# Side-chain swaps in a minibinder against a bacterial thiopurine S-methyltransferase

The target was a bacterial thiopurine S-methyltransferase: MNHEFWHQSWQRGEIGFHLDCDHPQLLANFDRLQAKPDEVIFVPLCGKSRDLAWLAEQKLQVVGIELSPLAIQAFFDEHGLQPEREDLGDLQLWRAGAIRIYCGDFFALRQQHLQGSRLVYDRAALMALPPQVRRDYAARLTEWMPSGGRMLLISNSYDQQLIDGPPFSVPAGEIEQLYGTAFDIEMLSSKEMIDAHPGLRQRGLDSFVAETFLLEKR

The starting design was an 88-residue minibinder: GREELFERLVELMKKYAVVTEEDIEEFRERFEEFMEEQTAEDKEEKAYALAEFVEEFMREKLGLDFESILGFFFERQLLLLLDEYYSQ

Co-folded model of the target and the binder:
């Protein structure tokens, strides 16, 4: 990618790939993570989410995983960061400042890649996965997170029969099935959001409940 | 090839937006012009330019809100599709 082109476009606000403002539920509930300066937070299947930059602004070390190198490059370009790259075999590490993004398959991650994180921010990761894959995903996070670790999980509940995923509906009952044995689970918010999603309504959906959970590893 | 790419892009668009036959005809016309006029030589630059083109069409012609959950997943799937296509 031509860095001069991206820098000029970034300065003019013309890059159309950057669409996330800080997610409202992250802003509202960040304090529930009880994060301390320099702690590591893990953000799985992060795409090019602005939330990575926001978390770094909270003085955290941020570790992400994303399959698409285009998404990772777009993230760094949009934030004016020049990443260093390191080939690790099954994964490639992209690093700038407090932000580290592994490029590759989530299931290639090992516990040492999380850099001692006890914190997880799951937005659009769990709901990206079909049922069997999301069970394996949840088992890996459960294995990695230490006692007292905390996760902020944003999920959605809707009639899956009306939408061929992704996204997939992962309602509170399934979150309890996935995590309830190992975590204390608190619902922080449950809000009908269909009016904010006209595309979903156009596809025949008449309810789309956004739900936010705090999970604490026992 | 180019025709297979076009067909995959249309399939992706239909998954995340309401797409009419008129929309598909307009997209084909603009897609063919874009591909003929693309001057980038680097595969990554080609992929970025095409992603931007497709997203602009979705936003401006089909009304996809990229801050919505559908827009987020469309972009994720688009970038994965283009990563695959340009890696061949």
């Amino acid at each position: 990618m031509n860095h001069e082109f991206w820098h000029q476009s970034w300065q003019r606000g013309e890059i159309g790939f950057h669409l996330d403002c800080d997610h409202p539920q992250l802003l509202a509930n960040f304090d529930r993570l009880q994060a301390k300066p320099d702690e590591v937070i893990f953000v799985p299947l992060c795409g090019k989410s602005r939330d990575l930059a926001w978390l770094a602004e909270q003085k955290l070390q941020v570790v992400g995983i994303e399959l698409s190198p285009l998404a990772i490059q777009a993230f760094f370009d949009e934030h004016g960061l020049q990443p260093e790259r390191e080939d690790l075999g099954d994964l490639q590490l992209w690093r700038a400042g407090a932000i580290r993004i592994y490029c590759g398959d989530f299931f290639a991650l090992r516990q040492q890649h999380l850099q001692g994180s006890r914190l997880v921010y799951d937005r659009a990761a769990l709901m990206a996965l079909p049922p069997q894959v999301r069970r394996d995903y949840a088992a890996r996070l459960t294995e990695w997170m230490p006692s007292g670790g905390r996760m902020l999980l944003i999920s959605n509940s809707y009639d899956q029969q009306l939408i061929d995923g992704p996204p997939f509906s992962v309602p509170a009952g399934e979150i309890e099935q996935l995590y309830g044995t190992a975590f204390d689970i608190e619902m922080l918010s449950s809000k009908e959001m269909i009016d904010a999603h006209p595309g979903l309504r156009q596809r025949g959906l008449d309810s789309f409940v956004a739900e936010t959970f705090l999970l604490e590893k026992r | 090839g180019r025709e297979e790419l076009f067909e995959r892009l249309v399939e992706l668009m239909k998954k995340y937006a309401v797409v009419t036959e008129e929309d598909i005809e307009e997209f084909r016309e603009r897609f063919e012009e874009f591909m003929e006029e693309q001057t980038a030589e680097d595969k990554e630059e080609k992929a970025y330019a095409l992603a931007e083109f497709v997203e602009e069409f979705m936003r401006e012609k089909l009304g996809l809100d990229f801050e919505s959950i559908l827009g987020f997943f469309f972009e994720r799937q688009l970038l994965l599709l283009l990563d695959e296509y340009y890696s061949q």

The site combined target loops around Leu45, Arg123 and Pro166 with helical stretches around Leu70, Met127 and Arg203. The binder's fourth helix ran across it, while the third helix lay against the target's Leu70 and the end of the first reached the target's Arg203. Every structure and outcome described here was computed, and none was measured. Each round was compared with the parent, the best design up to that point, and swaps always refer to binder positions.

## Round 1: I69E

I69E left predicted binding essentially unchanged. In the fourth helix, Ile69 had rested against the target's Met127 and Phe208, whereas glutamate formed a hydrogen bond to the target's His23 and a salt bridge with its Arg123. The polar contacts may have offset the lost hydrophobic ones. The starting design remained the parent.

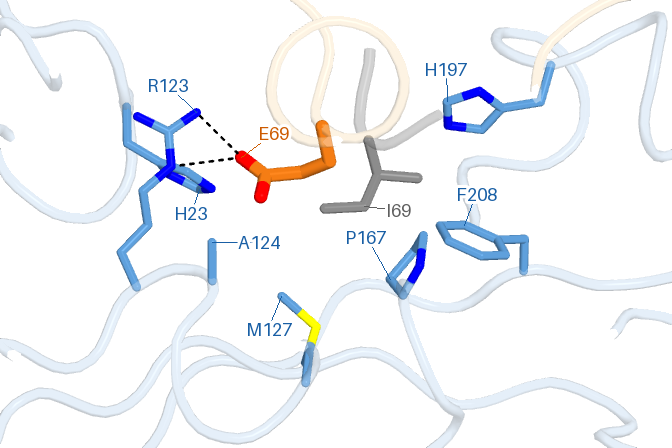
I69E near the target's His23, Arg123, Met127 and Phe208, with the old side chain in gray, the new in orange and target residues in blue. In every panel, a dashed line is a polar contact in that particular model; the text counts only contacts that most of the models share.

## Round 2: F66N+E67Q

The calculation was indifferent to F66N+E67Q, and the pair was dropped. Both positions lay in the loop before the fourth helix. Neither residue at 66 engaged the target consistently, and position 67 merely exchanged a glancing contact with the target's Leu19 for others with its Arg50 and Arg123.

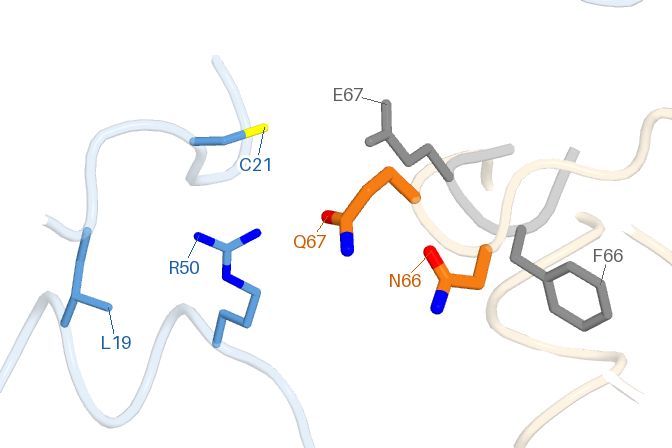
F66N+E67Q beside the target's Leu19, Cys21 and Arg50.

## Round 3: L80A

Predicted binding was weaker with L80A, which was discarded. From the fourth helix, Leu80 had nestled against the target's Leu67 and Ser68, but alanine only grazed Ser68. A methyl group was probably too short to bury the same surface.

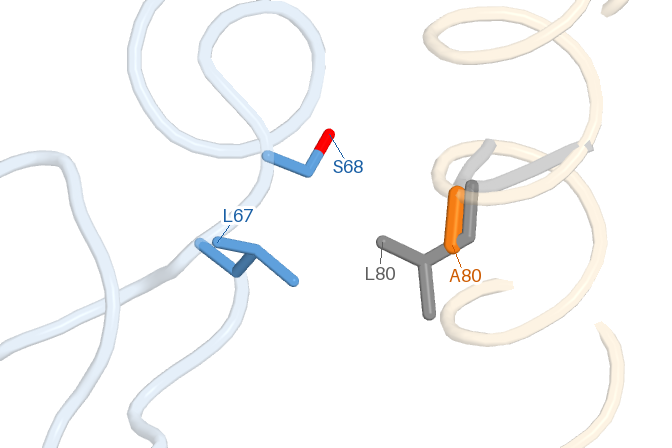
L80A facing the target's Leu67 and Ser68.

## Round 4: K14N+K15N

K14N+K15N had a neutral predicted effect and was not kept. Both positions, at the end of the first helix, retained their backbone hydrogen bonds to the target's Arg203, which need no particular side chain. The bond from Lys15 to the backbone of the target's Gly165 disappeared, while the binder's Val18 settled against the target's Gln202.

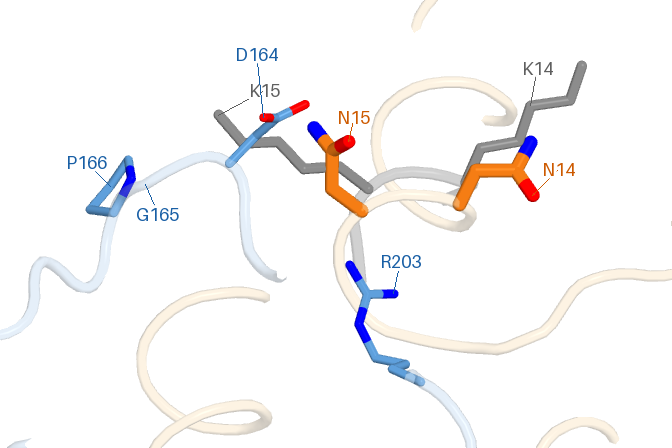
K14N+K15N with the target's Gly165, Pro166 and Arg203.

## Round 5: F72P

F72P was predicted to destabilize the complex and was set aside. Phe72 had lain against the target's Arg123 and Ala124, which proline scarcely reached. The binder also shifted, gaining contact between its Asp65 and the target's His197, while its Arg76 and Asp83 lost packing against the target's Leu45 and Ser68, respectively. Proline cannot donate a backbone hydrogen bond, so it may have distorted the fourth helix.

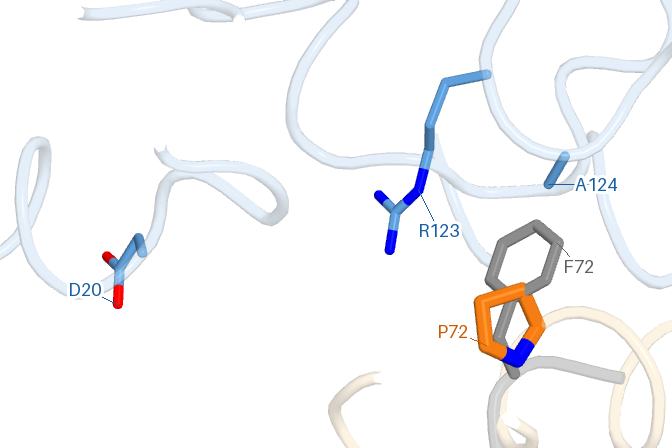
F72P next to the target's Arg123 and Ala124.

## Round 6: E44D+A47E

E44D+A47E ranked lower than the parent and went no further. In the third helix, Glu44 had brushed the target's Leu70, Gln73 and Arg85, and the shorter aspartate made no lasting contact. Position 47 still met the target's Leu70, but the binder's Asp83 lost its packing against the target's Ser68. A carboxylate beside a leucine may have been unfavorable, although the two swaps could not be judged separately.

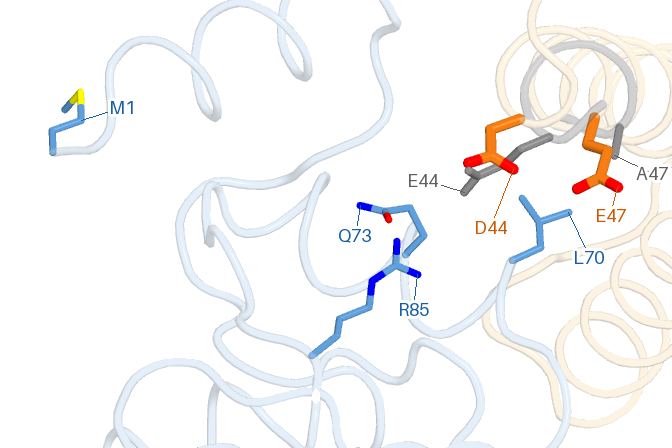
E44D+A47E near the target's Leu70, Gln73 and Arg85.

## Round 7: V18N

V18N ranked level with the parent, which was retained. Val18, in the loop after the first helix, had only skimmed the target's Gln202, whereas asparagine hydrogen-bonded to it. The binder's Lys15 also gained a salt bridge with the target's Asp164, and the binder's Ala17 a backbone bond to the target's Arg203. Such polar contacts may gain little when they replace bonds to water.

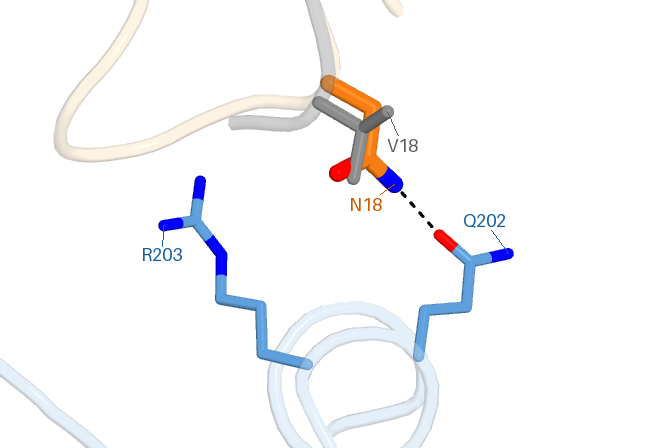
V18N alongside the target's Gln202 and Arg203.

## Round 8: E67D

With E67D, predicted binding held steady, and the swap was not adopted. Shortening this loop side chain removed its faint contact with the target's Leu19. Packing appeared elsewhere, including between the binder's Tyr48 and the target's Trp10, without evident benefit. As in round 2, the glutamate seemed dispensable.

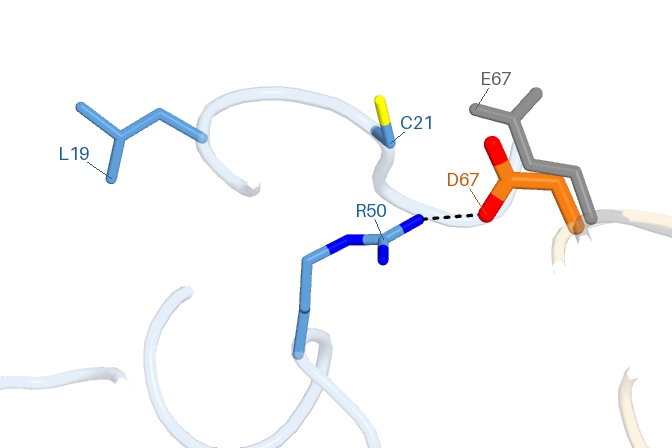
E67D with the target's Leu19, Cys21 and Arg50.

## Round 9: L70E+F72V

L70E+F72V was neither favored nor disfavored by the calculation, so the parent stood. The binder's Leu70 had lain against the target's Pro167 and Leu200, while glutamate met the target's His197 and hydrogen-bonded to it. Val72, like the earlier proline, hardly reached the target's Arg123 and Ala124. This suggested that proline's cost came more from its backbone than from the missing ring, although L70E could have masked a loss here.

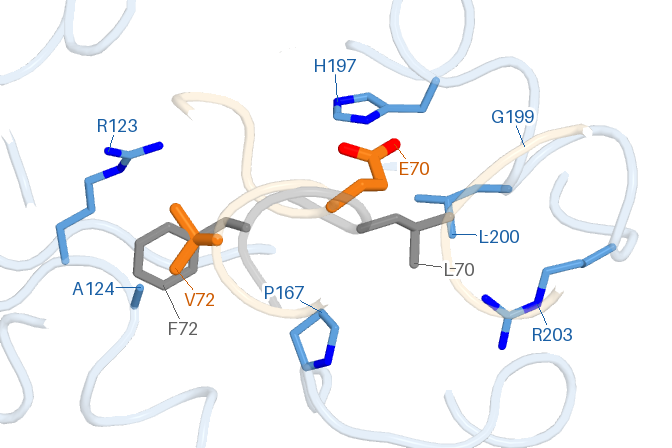
L70E+F72V among the target's Arg123, Ala124, Pro167, His197 and Leu200.

## Round 10: Y16I+R76Q

The predicted effect of Y16I+R76Q was negative, and both swaps were abandoned. In the first helix, Tyr16 had hydrogen-bonded to the backbone of the target's Pro166, whereas isoleucine only brushed the target's Leu200. The binder's Lys15 also lost its bond to the target's Gly165.

In the fourth helix, Arg76 had bonded to the backbones of the target's Leu45 and Ala124. Glutamine kept the Leu45 bond and leaned against the target's Gly47, but lost Ala124. Arginine's length and multiple donors plausibly suited it to bridging these loops, yet either swap could have caused the decline.

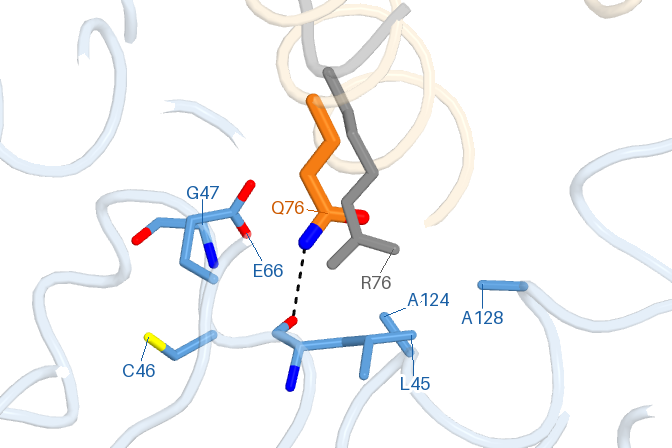
R76Q between the target's Leu45, Gly47 and Ala124.

## Round 11: L79F

L79F was predicted to stabilize the complex and became the new parent. From the fourth helix, Leu79 had contacted the target's Leu70 and Ala71. Phenylalanine kept these contacts and extended to the target's Lys48 and Ala74, while the binder's Glu67 came to rest against the target's Cys21. The broader ring probably covered more of a nonpolar patch formed by leucine, the alanines and the aliphatic stem of lysine.

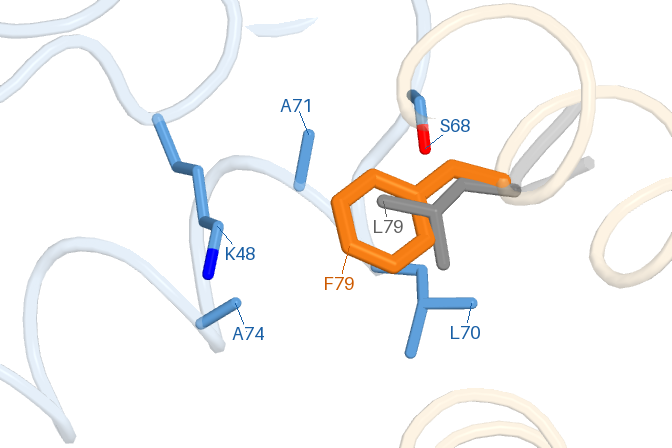
L79F against the target's Lys48, Leu70, Ala71 and Ala74.

## Round 12: E44Q

E44Q made no appreciable difference to predicted binding and was left out. Glu44 had grazed the target's Arg85, and glutamine instead grazed the target's Pro69, Leu70 and Gln73. The binder's Glu67 lost its packing against the target's Cys21. Neither that contact nor the charge at 44 appeared important.

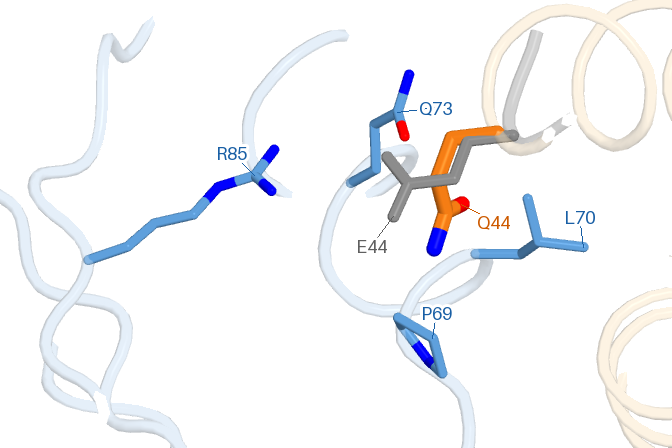
E44Q near the target's Pro69, Leu70, Gln73 and Arg85.

## Round 13: L70V

The L70V variant ranked alongside the parent and did not replace it. Valine preserved the contact with the target's Leu200 and added its His197, while the binder's Glu67 and Phe72 lost packing against the target's Cys21 and Arg123, respectively. Together with round 9, this suggested that binder position 70 was permissive.

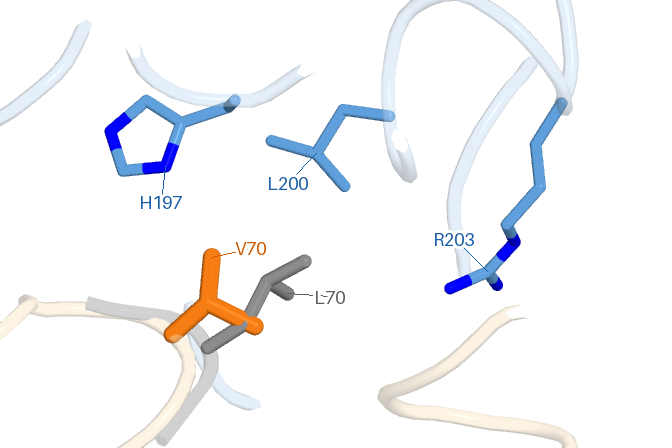
L70V beside the target's His197 and Leu200.

## Round 14: A17E+A47G

For A17E+A47G the predicted effect was negligible, and the parent stayed. In the loop, position 17 lost its backbone bond to the target's Arg203, and glutamate formed no salt bridge in exchange. In the third helix, glycine kept only a trace of alanine's contact with the target's Leu70. Both original contacts therefore seemed minor.

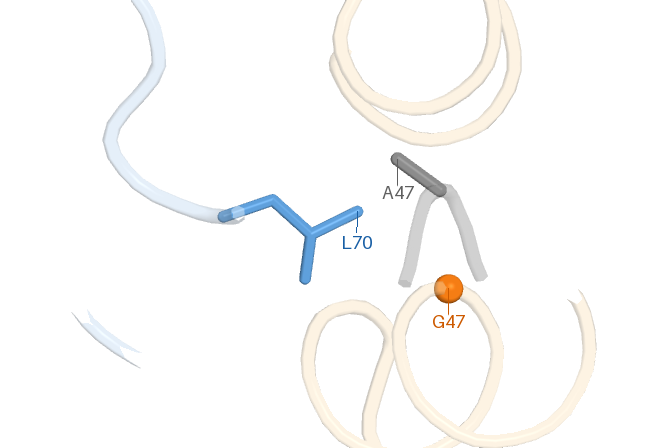
A47G opposite the target's Leu70.

## Round 15: Y48I+E52Y

Y48I+E52Y was favored by the calculation and was carried forward with L79F. Both swaps lay in the third helix. Tyr48 had rested on the target's Ala74, whereas isoleucine met the target's Gln73. Glu52 had made no persistent contact, but tyrosine lay against the target's Glu78 and hydrogen-bonded to it. The binder's Glu44 also gained packing against the target's Leu70, and the binder's Arg76 a salt bridge with the target's Glu66.

Replacing an acid with a long hydrogen-bond donor plausibly suited the acidic surface around the target's Asp77 and Glu78. Neither swap was tested alone, however, so the gain belonged to the pair.

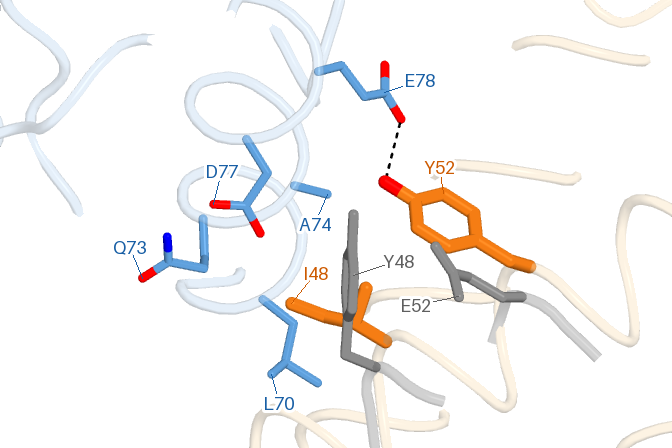
Y48I+E52Y along the target's Gln73, Ala74, Asp77 and Glu78.

## Round 16: V18L

V18L brought no real change in rank and was not retained. Valine had skimmed the target's Gly199, Gln202 and Arg203, while leucine sat more firmly against Gln202. The binder's Arg76 meanwhile lost its bond to the backbone of the target's Leu45. As with asparagine, closer contact from this loop position gave no net predicted benefit.

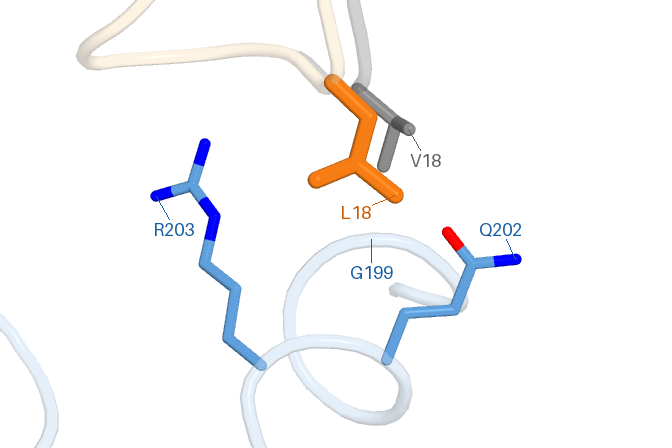
V18L by the target's Gly199, Gln202 and Arg203.

## The final design

The best design, from round 15, carried Y48I+E52Y+L79F: GREELFERLVELMKKYAVVTEEDIEEFRERFEEFMEEQTAEDKEEKAIALAYFVEEFMREKLGLDFESILGFFFERQLFLLLDEYYSQ

It ranked far higher than the starting design, and its interface was predicted with confidence.

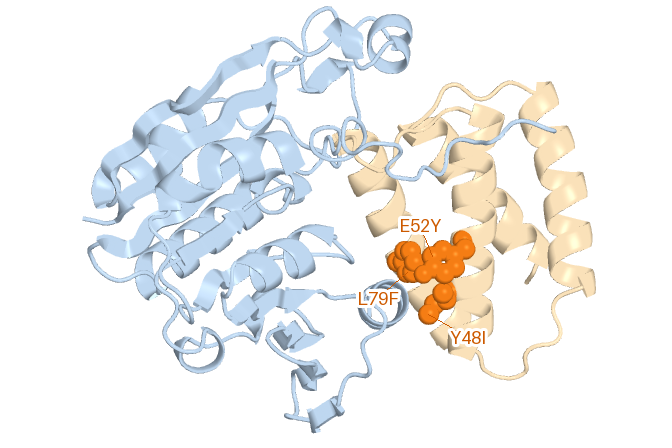
The final complex, with the target in pale blue, the binder in pale orange and the side chains that differ from the start as orange spheres.

## What the predictions favor at this site

The binder's fourth helix carried most of the modelled interface. The clearest preferences were for an aromatic ring at 79, covering the target's Lys48, Leu70, Ala71 and Ala74, and for leucine over alanine at 80. The binder's Phe73 lay among the target's Ala124, Met127, Ala128, Pro166 and Pro167, and the binder's Glu75 paired with the target's Lys48, but neither binder residue was varied.

On the third helix, the predictions favored Ile48 together with Tyr52, a donor for the target's Glu78. They also supported keeping the binder's Tyr16 and Arg76, both donors to the target's backbone, although these were only tested jointly. Binder positions 14, 15, 17, 18, 66, 67, 69 and 70 tolerated the swaps tried, even when these added hydrogen bonds or salt bridges, without any predicted gain. The changes to avoid were proline at 72, truncation at 80, and the combinations E44D+A47E and Y16I+R76Q.